# Mutating a nanobody against an ATP synthase delta/epsilon subunit

The target is a protein from Candidatus Amesbacteria that contains the N-terminal domain of the ATP synthase F1 delta/epsilon subunit. Its binding site is a largely hydrophobic surface of beta strands, bordered by loops and several charged side chains. The structures and binding effects described here all come from computation, and none has been measured in the laboratory.

Target sequence: MAKLALQVEVRSRQGLMFEGELFALSSFNKTGPFDVLPTHTNFITMIKDKLTLRRQDGRTEEINVADGVMMVEGNKVKVFLGITKT

Starting nanobody: QVQLAESGGGLVQPGGSLRLSCSASGGTDSILIMGWYRQAPGKQRELVASIYLGDFDFTNYADSVKGRFTISRDNVEKRVYLEMNNLKPEDTAVYYCNADDGDDDYWGQGTQVTVSS

Structure prediction before any mutation:
């Protein structure tokens, strides 16, 4: 029985930081904390503070975020960290 | 203060097409995401499409419009467009341009789109 998963890519200006399957992502935007699960409604958001990668086995990893952008489309998530606001 | 102006709304028959335009002025360098929302009478405002204005091709669409609507941008003119094809009566709403600078949302006044026989 296959579990639902996010297909996630996280990049910065230095290159690829993460690519793989995750159970969920958590982060912060201007409205506060939020979670992304598989089959989430499509959206694009600026993110800040912290990005939490939640693995299928329950382990988590955290990446500090000054400024980033996240795109969610179905079960696919792309994140770019270290974006420029000017 | 960021100001948004929409144009391109109107009355169209089912199956028809419209192109909405939104121009941004006043402090626009901080805007990173623009998009279109719509609100039909008695319903909540809902996202239609959005686009990231930075160096990457990030776009997204509501499932109900995917394949029919296309959002695009002109960063030089600080404009976004919504090409709406194969319009249905369910698309009837006031369409609002939105801009997001990471801290605040900015909204246009809205443009009416009516799809009716």
């Amino acid at each position: 029985m296959a579990k639902l998963a996010l297909q996630v890519e996280v990049r910065s200006r230095q290159g690829l930081m993460f690519e793989g399957e995750l159970f969920a992502l958590s982060s912060f935007n201007k409205t506060g904390p939020f979670d992304v699960l598989p089959t989430h409604t499509n959206f694009i958001t600026m993110i800040k503070d912290k990005l939490t990668l939640r693995r299928q086995d329950g382990r988590t990893e955290e990446i500090n975020v000054a400024d980033g952008v996240m795109m969610v489309e179905g079960n696919k998530v792309k994140v770019f960290l270290g974006i420029t606001k000017t | 203060q960021v100001q948004l102006a929409e144009s391109g709304g109107g009355l169209v028959q089912p199956g028809g097409s419209l192109r909405l335009s939104c121009s941004a002025s006043g402090g626009t360098d901080s805007i990173l995401i623009m998009g279109w929302y719509r609100q039909a009478p008695g319903k909540q405002r809902e996202l239609v499409a959005s686009i990231y204005l930075g160096d990457f091709d990030f776009t997204n669409y509501a499932d109900s419009v995917k394949g029919r609507f296309t959002i695009s941008r002109d960063n030089v003119e600080k404009r976004v467009y919504l090409e709406m094809n194969n319009l249905k009566p369910e698309d009837t709403a006031v369409y609002y341009c939105n801009a997001d600078d990471g801290d605040d949302d900015y909204w246009g006044q809205g443009t009416q789109v009516t799809v009716s026989s």

Residues are numbered sequentially along each chain, without an antibody numbering scheme. In the starting complex, the nanobody's CDR1 lies against the target strand carrying Ile44, Thr45 and Met46, while its CDR2 covers target Val69, Met71, Phe80 and Ile83. Asp100 and Asp105 of CDR3 form salt bridges with target Lys30, and the framework reaches target Asn42 and Glu73. Each design is made from, and compared with, the best sequence so far, called the template.

1. Ile33 to Ala in CDR1, together with Thr59 to Ile in CDR2, is predicted to weaken binding greatly. In the template, Ile33 rests on target Ile44, Thr45 and Met46, whereas Thr59 only grazes Ile44 and Met71. The mutant cannot be placed reliably on the target. Alanine probably leaves a gap over the strand, although the two mutations cannot be judged separately.

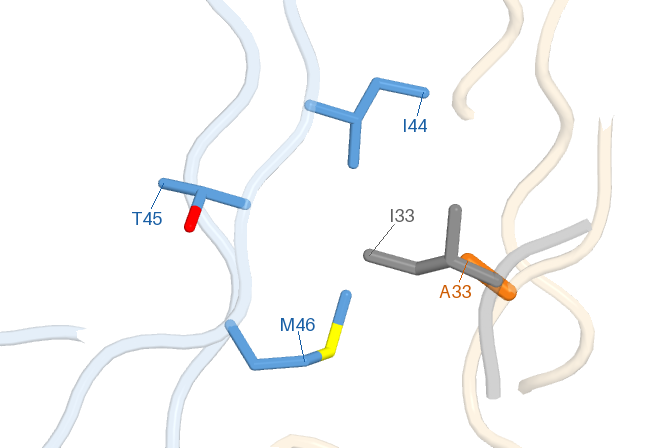
Ile33 to Ala is shown beside target Ile44, Thr45 and Met46, with the old side chain gray, the new one orange and target residues blue. Dashes in these pictures mark polar contacts in a single prediction; a bond that most other predictions lack is treated as absent in the text.

2. Asp101 to Glu and Gly102 to Ala, both in CDR3, give a poorer predicted binder. The original residues make only glancing contact, Asp101 with target Lys85 and Gly102 with Lys30 and Met46. No dependable arrangement of the new complex emerges. Both mutations add bulk, and losing glycine also restricts the backbone, so either could disturb the loop.

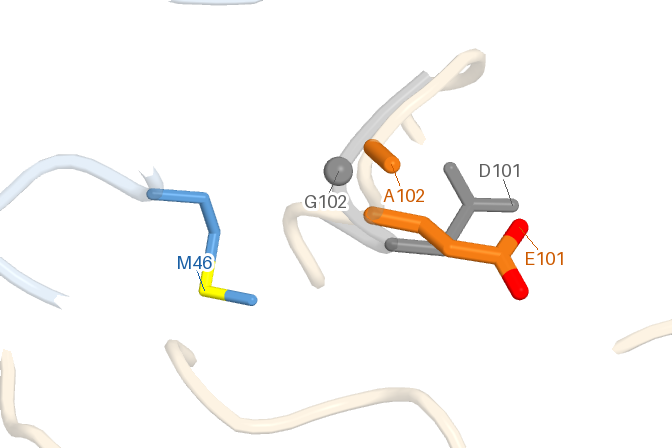
Asp101 to Glu and Gly102 to Ala are shown with target Met46.

3. Ser50 to Met in CDR2 leaves predicted affinity essentially unchanged. Serine scarcely reaches target Ile44, while the longer, nonpolar methionine packs against both Phe43 and Ile44. Framework Asn60 also gains a hydrogen bond to the backbone of target Val72. The added contacts look suitable but bring no clear benefit, so the starting sequence remains the template.

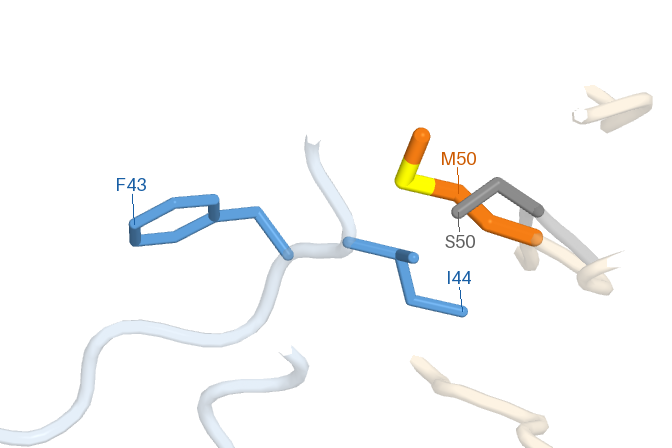
Ser50 to Met is shown with target Phe43 and Ile44.

4. Ile33 to Tyr in CDR1, with Phe58 to Leu in CDR2, is expected to reduce affinity sharply. The template sets Ile33 on the target's Ile44 to Met46 stretch and Phe58 against Val69, Met71 and Lys78. The mutant's binding position is uncertain. Tyrosine may fit poorly where isoleucine sits, and leucine offers less surface than a phenyl ring, but their shares of the loss are unknown.

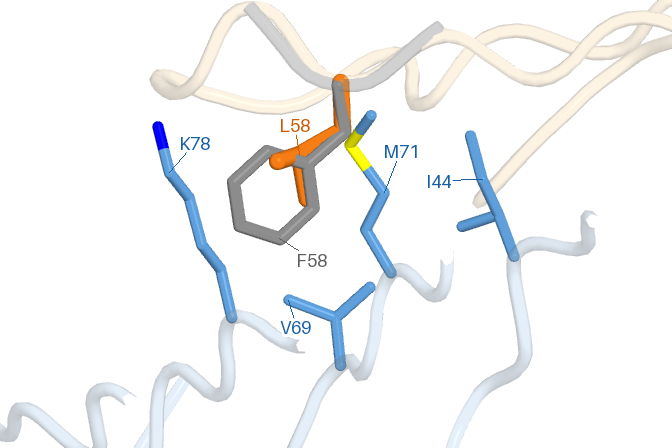
Phe58 to Leu is shown with target Ile44, Val69, Met71 and Lys78, with the variant laid onto the earlier design's pose.

5. Ile33 to Leu in CDR1 and Tyr52 to Phe in CDR2 are predicted to weaken binding. Leucine changes the branching of the side chain over target Ile44, Thr45 and Met46, and phenylalanine removes the hydroxyl from the ring lying on Val69 and Ile83. Conservative as these mutations are, the complex no longer has a well-defined geometry. Hydrophobic character alone appears insufficient at one or both positions.

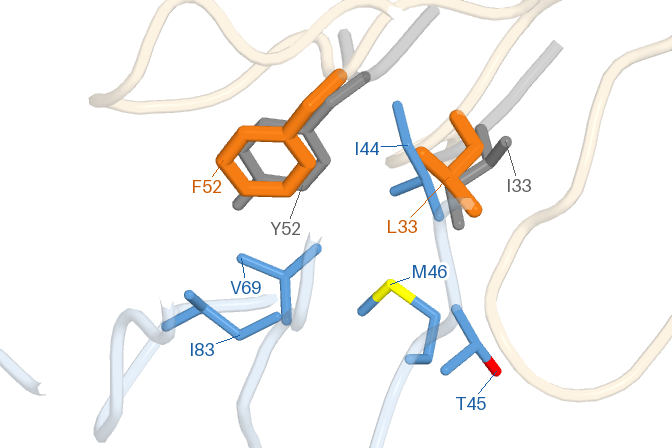
Ile33 to Leu and Tyr52 to Phe are shown with target Ile44, Thr45, Met46, Val69 and Ile83.

6. Leu32 to Ile in CDR1 makes a poorer predicted binder. Leucine lies against target Met46 and Lys85, but the isoleucine variant finds no convincing placement. The two residues are isomers, which points to shape as the cause: isoleucine branches next to the backbone and may be harder to accommodate here.

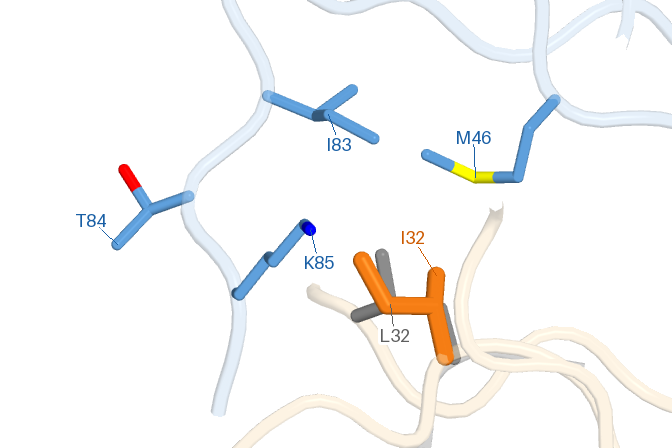
Leu32 to Ile is shown with target Met46, Ile83, Thr84 and Lys85.

7. Leu32 to Lys in CDR1 is expected to enhance affinity. Lysine keeps the packing on target Met46, presumably through its unbranched hydrocarbon stem, and gives up the contact with Lys85. That target lysine now forms a salt bridge with Asp55 of CDR2, while the nanobody's Tyr52 lies on Met46 and Val69 instead of Val69 and Ile83. The gain may come from this rearrangement, which gives a charged target residue a complementary partner. This design becomes the template.

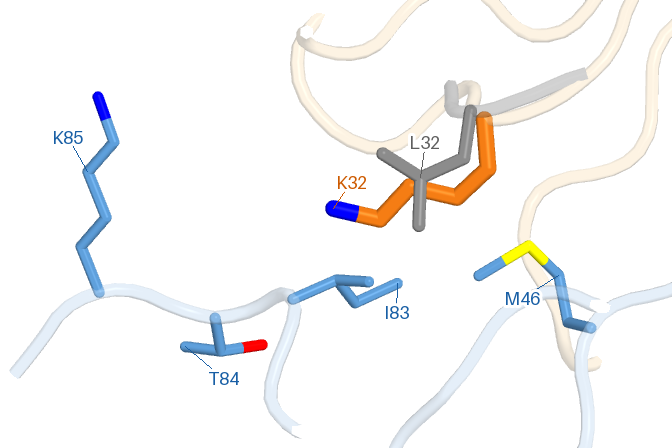
Leu32 to Lys is shown with target Met46, Ile83, Thr84 and Lys85.

8. Tyr52 to Trp in CDR2 is predicted to weaken binding severely. Tyrosine sits against target Met46 and Val69, and with tryptophan in its place the nanobody cannot be positioned with confidence. The larger indole may be the wrong shape for this patch, and it lacks tyrosine's hydroxyl.

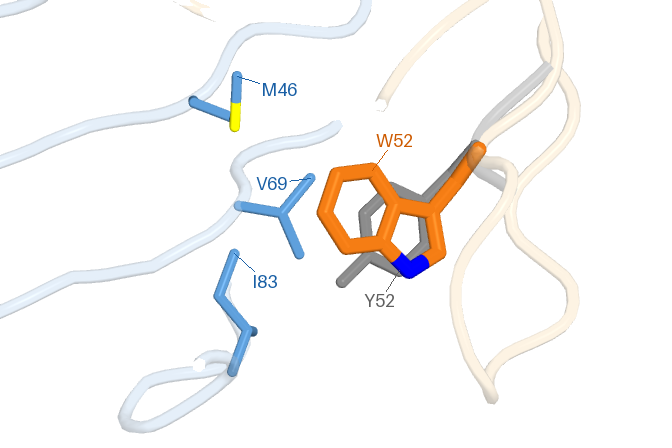
Tyr52 to Trp is shown with target Met46, Val69 and Ile83.

9. Ser50 to Met in CDR2, combined with Asp101 to Tyr in CDR3, yields a much poorer predicted binder. In the template, Ser50 only brushes target Ile44 and Asp101 has no lasting contact with the target. The mutant's contacts are unresolved. Methionine was tolerated in design 3, which casts suspicion on the tyrosine, though that comparison involves a different template.

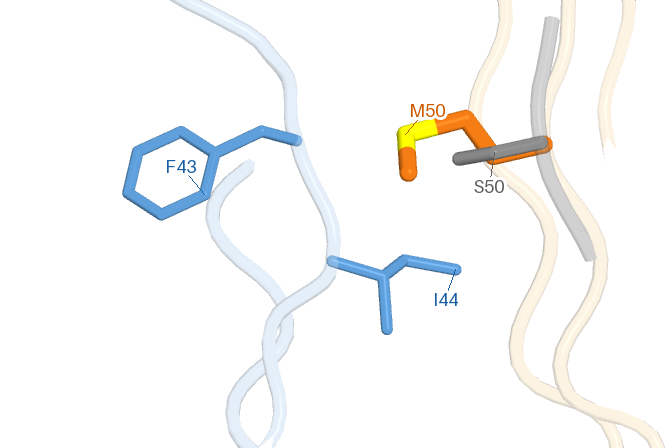
Ser50 to Met is shown with target Phe43 and Ile44.

10. Tyr52 to Trp and Asp55 to Glu, both in CDR2, are expected to reduce affinity greatly. Tryptophan keeps the packing on target Met46 and Val69 and adds Ile83, while residue 55 trades its salt bridge with Lys85 for one with Arg13. These plausible contacts do not explain the loss. Tryptophan alone was enough for a large predicted drop in design 8, so glutamate need not be responsible.

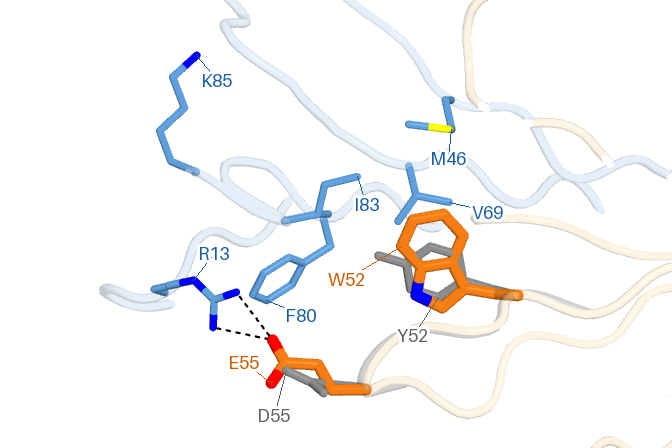
Tyr52 to Trp and Asp55 to Glu are shown with target Arg13, Met46, Val69, Phe80, Ile83 and Lys85.

11. Gly102 to Val in CDR3 is predicted to weaken binding markedly. Glycine makes only slight contact with target Lys30 and Met46, yet the valine variant has no reliable binding geometry. The loop may need the small size or backbone freedom of glycine, which would also fit design 2.

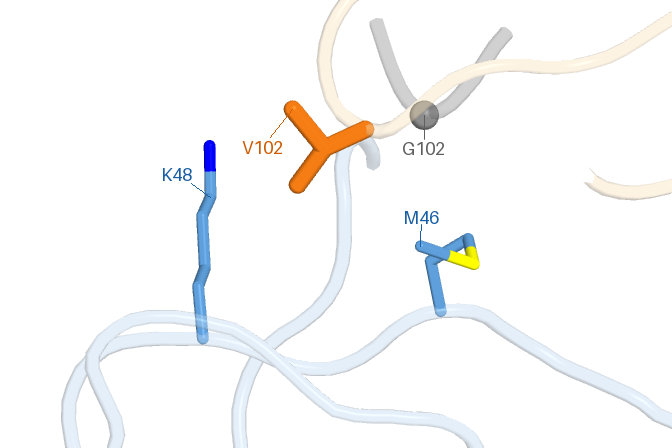
Gly102 to Val is shown with target Met46 and Lys48.

12. Asp101 to Tyr in CDR3, on its own, gives a far poorer predicted binder. This mutation could therefore account for design 9. Aspartate has no steady partner on the target and the mutant's placement is unclear, so contacts offer no explanation. Its charge or compact shape may help organize CDR3.

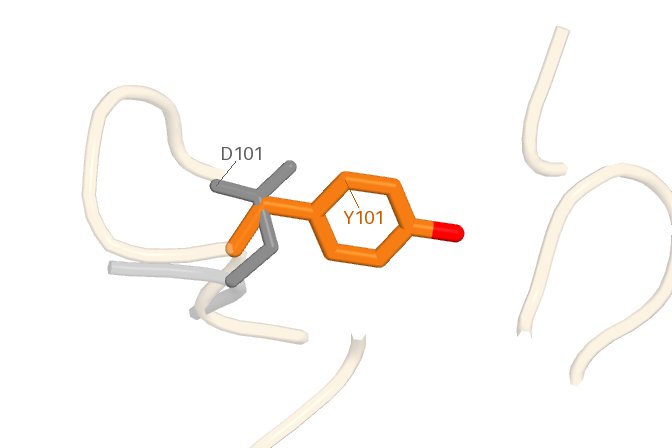
Asp101 to Tyr is shown with no target residue close enough to be drawn.

13. Asp100 to Gly in CDR3 is expected to reduce affinity substantially. Aspartate both packs against target Lys30 and pairs with its positive charge. Glycine can make no such salt bridge, and no well-defined complex results. The nanobody's Asp105, which shares that lysine in the template, apparently cannot compensate.

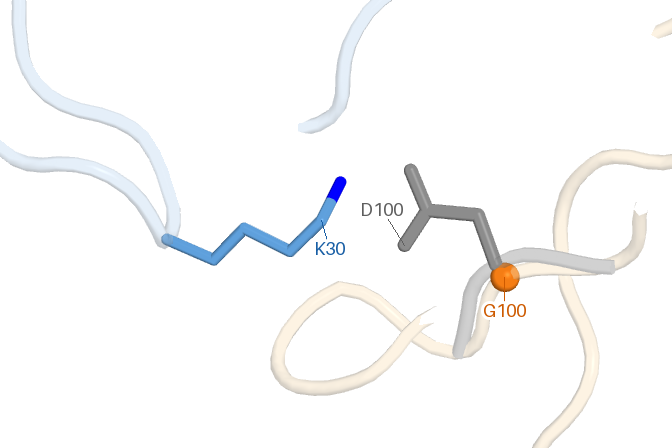
Asp100 to Gly is shown with target Lys30.

14. Tyr52 to Phe in CDR2, on its own, is predicted to weaken binding greatly. The ring moves from target Met46 and Val69 to Val69 and Ile83. Framework Asn60 loses its hydrogen bond to the backbone of target Phe43, although Asp55 gains a salt bridge with Arg13. The hydroxyl has no identified hydrogen-bond partner on the target, but it may help set the position of the ring and the surrounding interface.

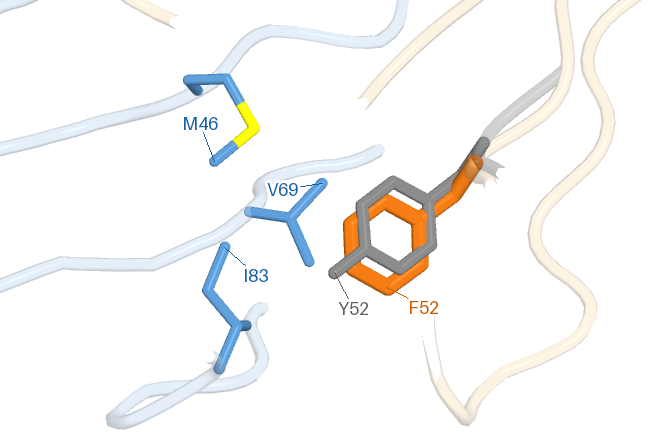
Tyr52 to Phe is shown with target Met46, Val69 and Ile83.

15. Asp100 to Tyr in CDR3 produces a much poorer predicted binder. The carboxylate that pairs with target Lys30 gives way to a neutral ring, and the nanobody's position becomes uncertain. Since small glycine and large tyrosine fare alike, the missing negative charge is the simplest explanation.

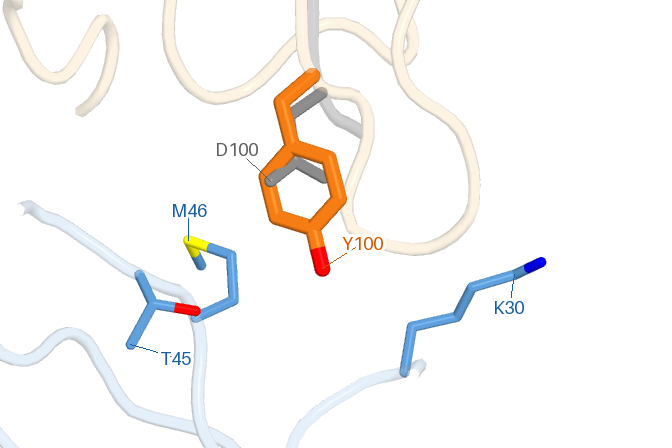
Asp100 to Tyr is shown with target Lys30, Thr45 and Met46.

16. Gly102 to Asp in CDR3 is expected to reduce affinity sharply. Aspartate still only grazes target Lys30, without forming a salt bridge, and the light contact with Met46 disappears. The nanobody's Asp101 and Asp104 gain backbone hydrogen bonds to Lys30, and Asp55 pairs with target Arg13. These gains do not account for the result, which again suggests that the loop needs glycine's size or flexibility.

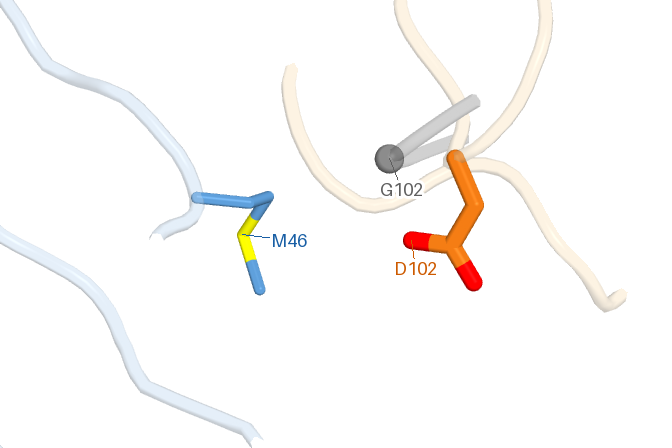
Gly102 to Asp is shown with target Met46.

17. Tyr52 to Glu in CDR2, with Asp100 to Asn in CDR3, is predicted to weaken binding severely. The first mutation puts a charge in place of the ring on hydrophobic target Met46 and Val69, and the second neutralizes a partner of Lys30. No trustworthy model of the complex emerges. Either change could be costly, and this design does not distinguish them.

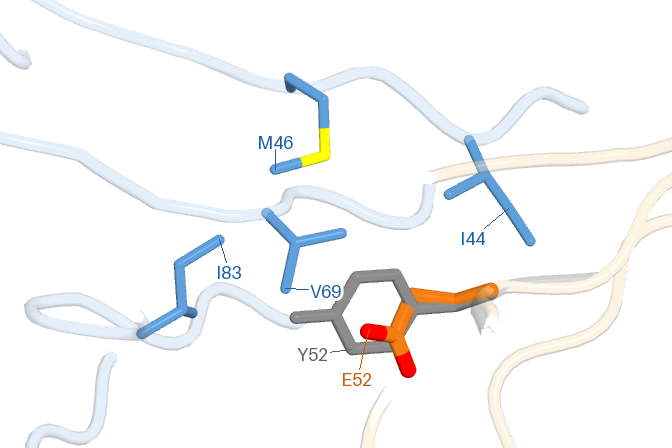
Tyr52 to Glu is shown with target Ile44, Met46, Val69 and Ile83, with the variant laid onto the earlier design's pose.

18. Ser50 to Met and Asp55 to Glu, both in CDR2, give a better predicted binder. Methionine replaces a faint contact with target Ile44 by packing on Phe43 and Ile44. Glutamate, one methylene longer than aspartate, keeps the salt bridge to target Lys85 and also reaches Arg13. Methionine alone was neutral on the starting sequence and glutamate has not been examined alone, so the credit belongs to the pair. This design becomes the template.

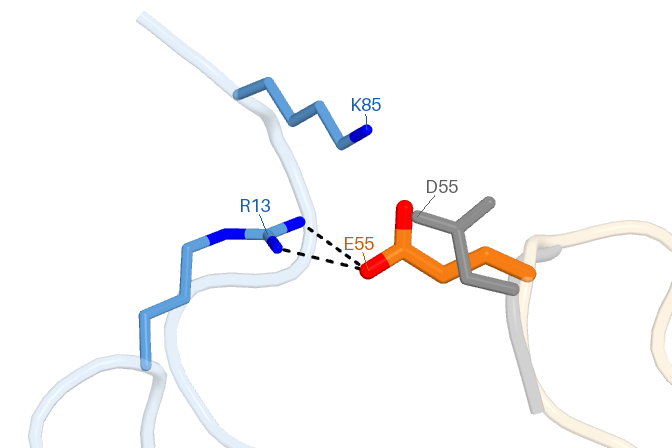
Asp55 to Glu is shown with target Arg13 and Lys85.

The best design overall is design 18, which carries Leu32 to Lys, Ser50 to Met and Asp55 to Glu. It is a far better predicted binder than the starting nanobody, though confidence in its modelled interface is only moderate.

Final nanobody: QVQLAESGGGLVQPGGSLRLSCSASGGTDSIKIMGWYRQAPGKQRELVAMIYLGEFDFTNYADSVKGRFTISRDNVEKRVYLEMNNLKPEDTAVYYCNADDGDDDYWGQGTQVTVSS

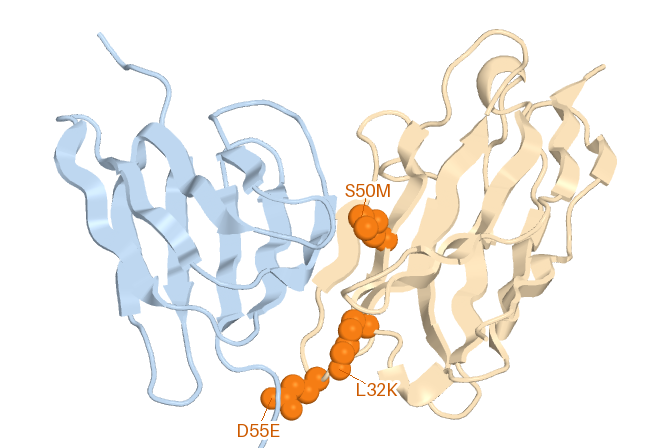
The whole final complex is shown with the target pale blue, the nanobody pale orange and the side chains that differ from the start as orange spheres.

For this target, the predictions favor closely fitted packing on the strands, with complementary charges around them. The nanobody's Ile33 covers target Ile44 to Met46, Tyr52 lies on Met46 and Val69, Phe56 on Phe80, and Phe58 on Val69 and Met71. The evidence is clearest for tyrosine at position 52, where even other aromatic residues are disfavored. Ile33 and Phe58 are best retained too, though they were changed only alongside other mutations. Position 32 favors unbranched lysine over leucine or isoleucine beside target Met46.

At the rim, the predictions favor aspartate at position 100, joining Asp105 against target Lys30. They also favor glutamate at 55, spanning target Arg13 and Lys85, in combination with methionine at 50 on Phe43 and Ile44. The unmutated framework completes the modelled interface: Leu47 rests on target Phe43, Asn60 bonds to the backbone of Phe43 and Val72, Tyr61 and Asp63 bond to Asn42, and Lys66 pairs with Glu73.

The changes to avoid, according to these predictions, are replacing Tyr52, removing the charge at 100, placing a bulky ring at 101 and adding a side chain at Gly102. A residue that hardly meets the target may still matter, and extra contacts alone do not make a better predicted binder.